Engineer: The target is the chaperone protein DnaJ from Alphaproteobacteria, possibly a single domain: MAVPFLDAARGAKMPITLPDGAKLEVQIPPGASDGQTLRLRGKGAAGIGGAPAGDALITLTVRAHPTFRREGNDILTVLPIGIDEAVLGAKVEAPTIDGPVSLTIPKGASSGRVLRLRGRGVQPHGAKERGDQRIELRIVMPAKIDPELEAFMEEWRKTHAHDPRKGGRT

The starting nanobody, numbered sequentially, is: QLQLVESGGGLVQAGGSMRLSCAASRNFEGYTMGWHRQAPGKQRELVAKIWASFPSYADSVKGRFTISRDNTKNTVYLQMNSLKVEDTAVYYCAAYDYNTRQRYWGQGTQVTVSS

Analyst: All structures and binding effects here are computed predictions, not laboratory measurements.

Engineer: The binder's Trp51, in CDR2, rests against target Arg69, Leu76 and Val78. How does Trp51 to Phe compare with the starting design in affinity?

Analyst: It is predicted to fall short, so Trp51 stays. The variant has no reliable placement on the target. The smaller ring may be unable to span both the arginine and the two hydrophobic side chains.

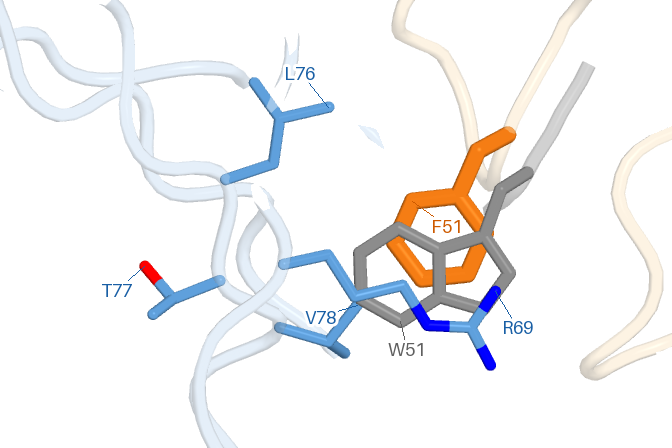
Binder Trp51 to Phe near target Arg69, Leu76 and Val78, with the old side chain gray, the new one orange and target residues blue. Here and below, any dashes link polar atoms that lie close in one sampled model; the text follows the consensus of the predictions, so the two can differ.

Engineer: In CDR3, Tyr98 lies against target Ala64 and Arg69. Does Tyr98 to Ala undermine what the running best does well?

Analyst: No, it improves predicted binding, and Ala98 is carried forward. Alanine only grazes those two residues, so the contacts don't explain the gain. Perhaps fitting a bulky ring here costs more than it returns.

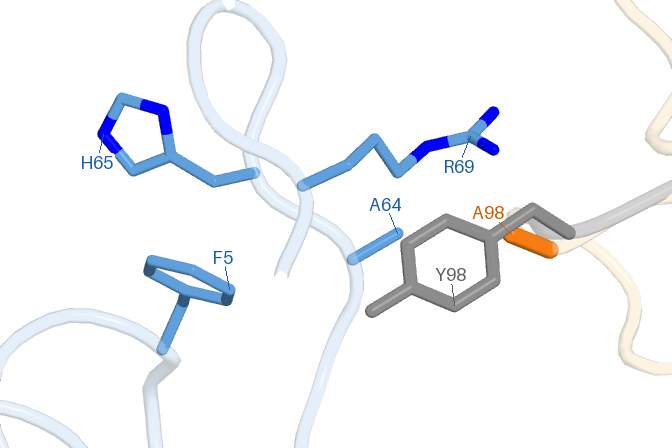
Binder Tyr98 to Ala near target Ala64, His65 and Arg69.

Engineer: Beside Trp51 and its packing, the binder's Ala52 brushes target Val78, Glu136 and Arg138, while its Ser56 hydrogen-bonds to target Glu71. Does combining Trp51 to Gln, Ala52 to His and Ser56 to Tyr lose affinity?

Analyst: Yes, much of the predicted affinity is lost, and none is kept. No dependable pose emerges. Removing the tryptophan ring is a plausible cause, though the swaps aren't separated.

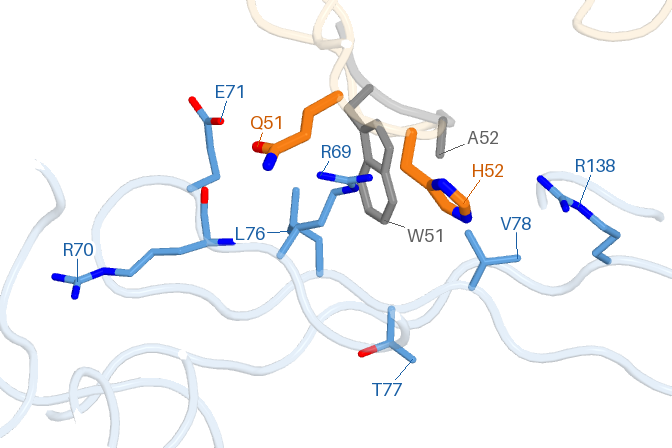
Binder Trp51 to Gln and Ala52 to His near target Arg69, Leu76, Val78 and Arg138.

Engineer: The binder's Glu29 has no steady partner, while its Trp51 leans on target Arg69, Leu76 and Val78 and its Ala98 skims target Ala64 and Arg69. True or false: Glu29 to Gln, Trp51 to Asp and Ala98 to Ile together would favor binding.

Analyst: False; they are expected to disfavor it strongly, and all are dropped. The pose is uncertain. A short, charged aspartate probably suits the hydrophobic patch poorly, but the other swaps may contribute.

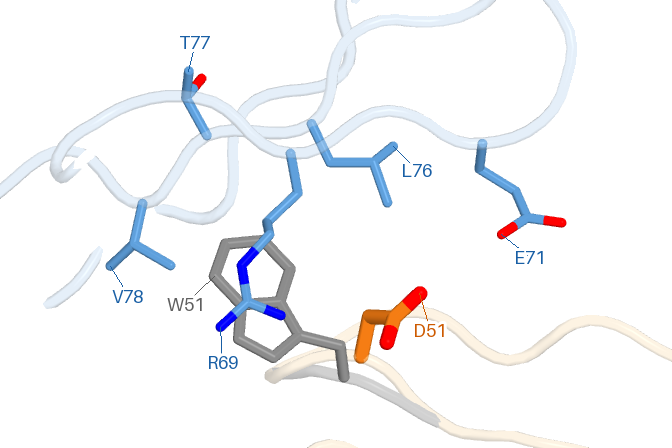
Binder Trp51 to Asp, laid onto the earlier design's pose, near target Arg69, Leu76 and Val78.

Engineer: Phe54, in CDR2, nestles against target Leu76, Val114, Arg134, Ile135 and Glu136. How does Phe54 to Leu compare with the running best?

Analyst: It falls far short in predicted affinity, with no trustworthy pose, so Phe54 stays. Leucine is also hydrophobic, which suggests that these target strands need the broad, flat ring.

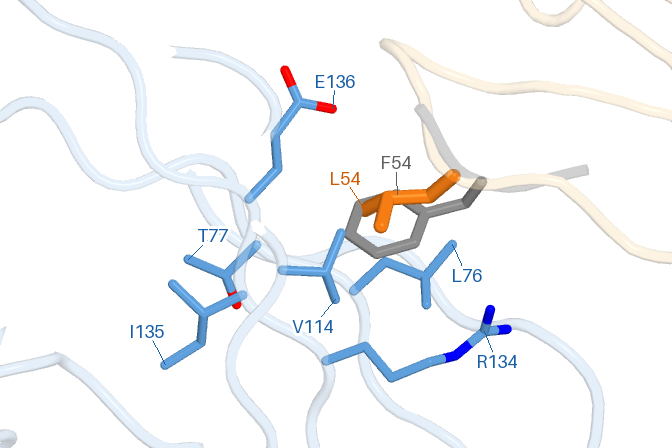
Binder Phe54 to Leu near target Leu76, Val114 and Arg134.

Engineer: At that same patch, does Phe54 to Asp undermine the running best?

Analyst: Yes, it severely undermines modelled binding and is discarded. Again the binder can't be placed with confidence. Aspartate removes the ring and would probably pay heavily to bury its charge near target Leu76 and Val114.

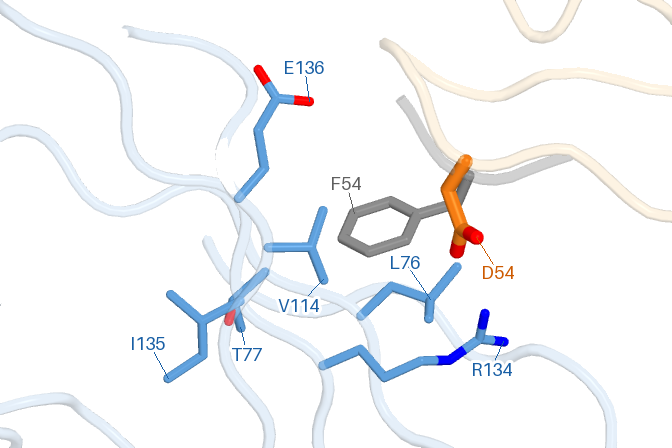
Binder Phe54 to Asp, laid onto the earlier design's pose, near target Leu76, Val114 and Glu136.

Engineer: The neighboring Ser53 sits against target Glu136, making a backbone hydrogen bond and another through its side chain. Does Ser53 to Tyr lose affinity?

Analyst: Yes, the predicted loss is large, and the running best stands. There is no reliable pose to inspect, but a big ring may crowd the place where CDR2 meets the target strand.

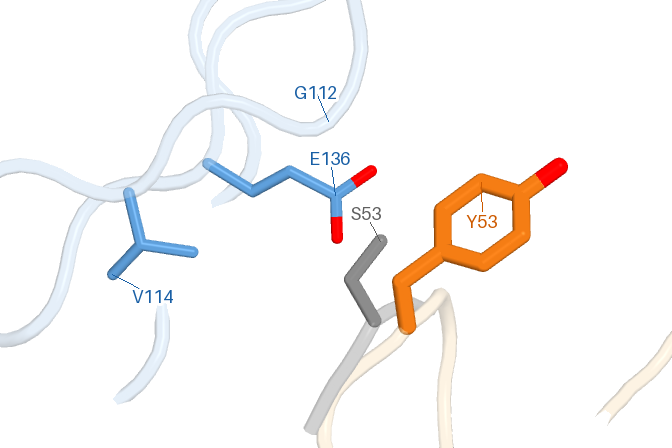
Binder Ser53 to Tyr near target Gly112, Val114 and Glu136.

Engineer: True or false: Ser53 to His, at that same contact with target Glu136, would favor binding.

Analyst: False; it is predicted to disfavor binding and isn't kept. Histidine retains both hydrogen bonds and the packing, although binder Ser56 stops packing against target Glu71. The extra bulk may shift the loop.

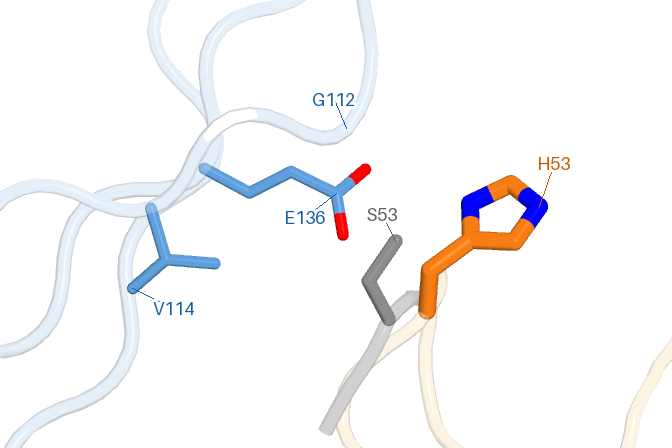
Binder Ser53 to His near target Gly112, Val114 and Glu136.

Engineer: Gly30, in CDR1, grazes target Arg69. In CDR3, Tyr96 has no steady contact and Ala98 skims target Ala64 and Arg69. How does a variant with Gly30 to Ile, Tyr96 to Gln and Ala98 to Tyr compare?

Analyst: Its predicted affinity falls short, so it is dropped. Ile30 and Gln96 gain no contacts. Tyr98 regains its packing and hydrogen-bonds to the backbone of target His65 and Phe68. Those added contacts don't explain a loss, though the result fits the earlier preference for Ala98.

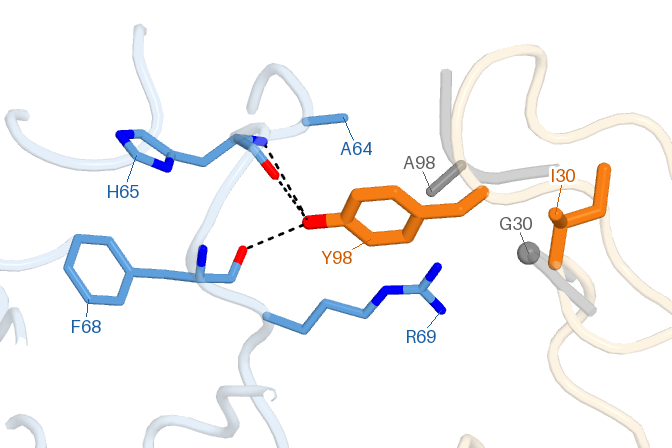
Binder Ala98 to Tyr and Gly30 to Ile near target Ala64, His65, Phe68 and Arg69.

Engineer: Asn99, in CDR3, only just reaches target Ala64. Does Asn99 to His undermine the running best?

Analyst: No, it builds on it, with better predicted binding, and His99 is carried forward. The ring settles against target Ala64, probably covering that small nonpolar side chain better than the amide does.

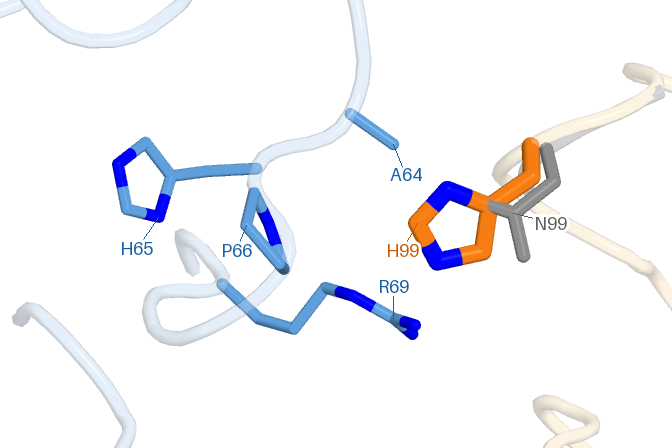
Binder Asn99 to His near target Ala64, His65 and Pro66.

Engineer: The binder's Arg101 forms a salt bridge with target Asp34 and lies against target Thr61. Does Arg101 to His lose affinity?

Analyst: Yes, computed affinity drops sharply, so Arg101 stays. The salt bridge disappears, and histidine merely brushes target Thr61 and Val62. Being shorter and mostly uncharged, it likely cannot replace arginine's pairing with the aspartate.

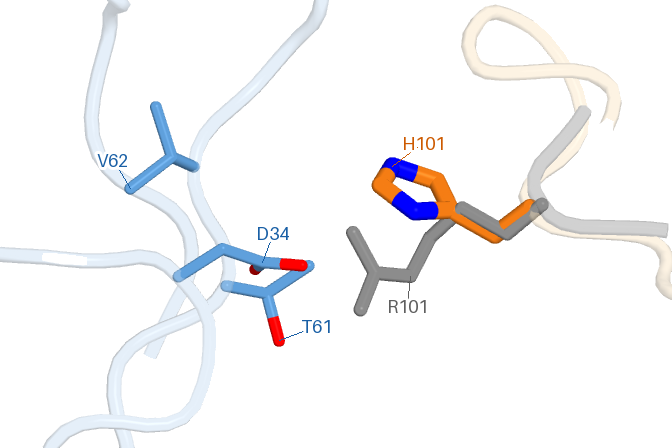
Binder Arg101 to His near target Asp34, Thr61 and Val62.

Engineer: The binder's Gly30 grazes target Arg69, its His99 rests on target Ala64, and its Thr100 has no steady partner. True or false: Gly30 to Ile, His99 to Asn and Thr100 to Asn together would favor binding.

Analyst: False; they are predicted to disfavor it greatly, and none is kept. Ile30 makes a backbone hydrogen bond to target Arg69, binder Asn99 hardly reaches target Ala64, and binder Asn100 finds no partner. Undoing the histidine's packing probably contributes, but may not be the whole cause.

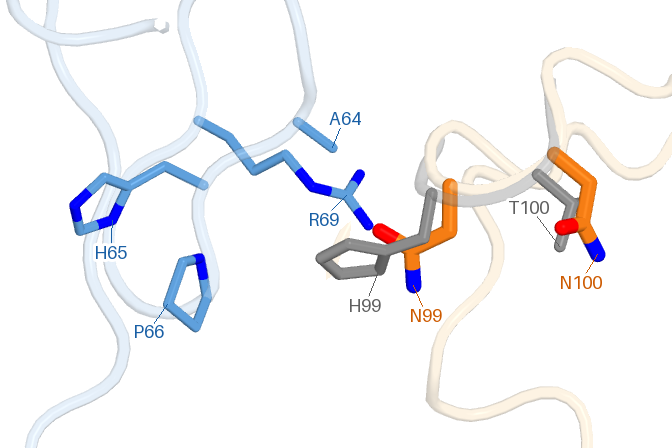
Binder His99 to Asn and Thr100 to Asn near target Ala64, His65 and Pro66.

Engineer: In the running best, Glu29 now forms a salt bridge with target Arg138. Binder Ser53 and Ser56 touch and hydrogen-bond to target Glu136 and Glu71, respectively. How does combining Glu29 to Asp, Ser53 to Gly and Ser56 to Tyr compare?

Analyst: It outperforms the running best in predicted affinity, and all three are carried forward. Asp29 keeps the salt bridge, Gly53 keeps only the backbone hydrogen bond, and Tyr56 lies against target Glu71 without a hydrogen bond. Glycine may ease the loop's fit and tyrosine may add surface, but no single swap can be credited.

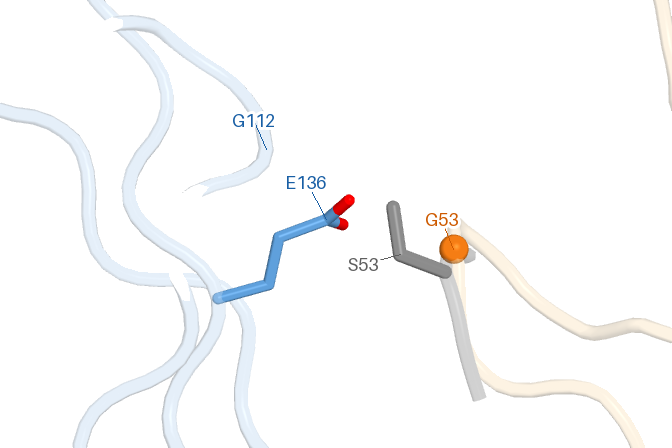
Binder Ser53 to Gly near target Gly112 and Glu136.

Engineer: The binder's Lys49 forms a salt bridge with target Glu71, its Ala52 brushes target Val78 and Glu136, and its Gly53 holds that backbone bond. Do Lys49 to Arg, Ala52 to Lys and Gly53 to Ser undermine the running best?

Analyst: Yes, predicted binding is far weaker, and all are dropped. Arg49 keeps the bridge and Ser53 regains its contacts, while Lys52 presses on target Val78 with its charge close to target Arg138. Binder Trp51 loses target Val78, and the hydrogen bond to target Arg69 passes from binder Gly30 to Thr32. Repulsion and crowding from Lys52 are plausible causes, though not isolated.

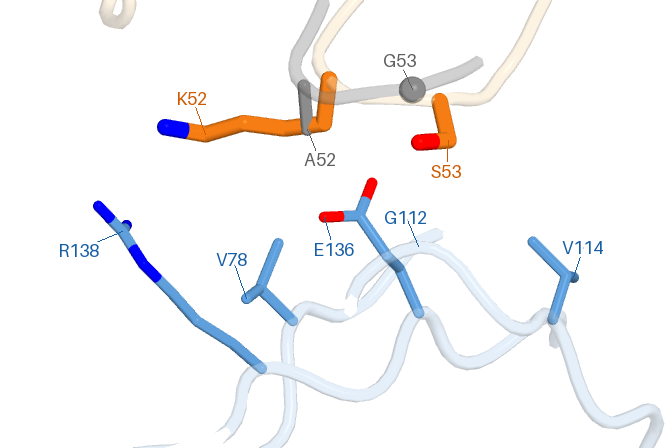
Binder Gly53 to Ser and Ala52 to Lys near target Val78, Glu136 and Arg138.

Engineer: Binder Gly53, Tyr56 and His99 meet target Glu136, Glu71 and Ala64, respectively. Does a variant with Gly53 to Asp, Tyr56 to Ser and His99 to Asn lose affinity?

Analyst: Yes, the expected loss is large, so the running best stands. No convincing pose emerges. Asp53 may be repelled by target Glu136, and giving up binder His99 probably adds to the cost.

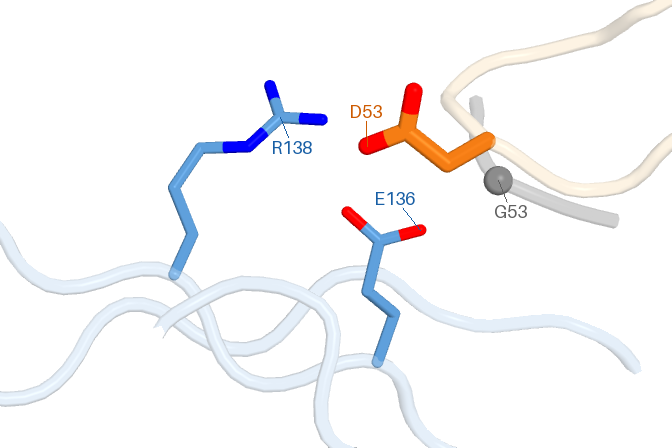
Binder Gly53 to Asp near target Glu136 and Arg138.

Engineer: Which design is best overall?

Analyst: The one carrying Glu29 to Asp, Ser53 to Gly, Ser56 to Tyr, Tyr98 to Ala and Asn99 to His. It has a confidently modelled interface and is predicted to bind far better than the start: QLQLVESGGGLVQAGGSMRLSCAASRNFDGYTMGWHRQAPGKQRELVAKIWAGFPYYADSVKGRFTISRDNTKNTVYLQMNSLKVEDTAVYYCAAYDAHTRQRYWGQGTQVTVSS

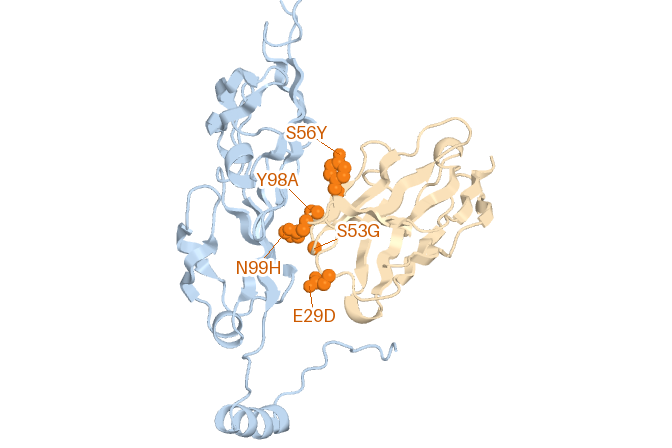
The whole final complex, with the target pale blue, the binder pale orange and side chains that differ from the start as orange spheres.

Engineer: What does this target want from a binder?

Analyst: The predictions favor two aromatic anchors in CDR2: Trp51 against target Arg69, Leu76 and Val78, and binder Phe54 on the patch around target Leu76 and Val114. In CDR3, they favor the long, positive Arg101 for target Asp34, a histidine at binder position 99 for target Ala64, and alanine over tyrosine at binder position 98.

The best model also pairs binder Asp29 with target Arg138, sets binder Lys49 and Tyr56 against target Glu71, and has backbone hydrogen bonds from binder Gly30 and Gly53 to target Arg69 and Glu136. Their separate contributions remain uncertain.

On the binder, the predictions argue against shrinking either aromatic anchor, losing the arginine at 101 or adding bulk at 53. More tentatively, they favor keeping positive charge away from position 52 and negative charge away from position 53.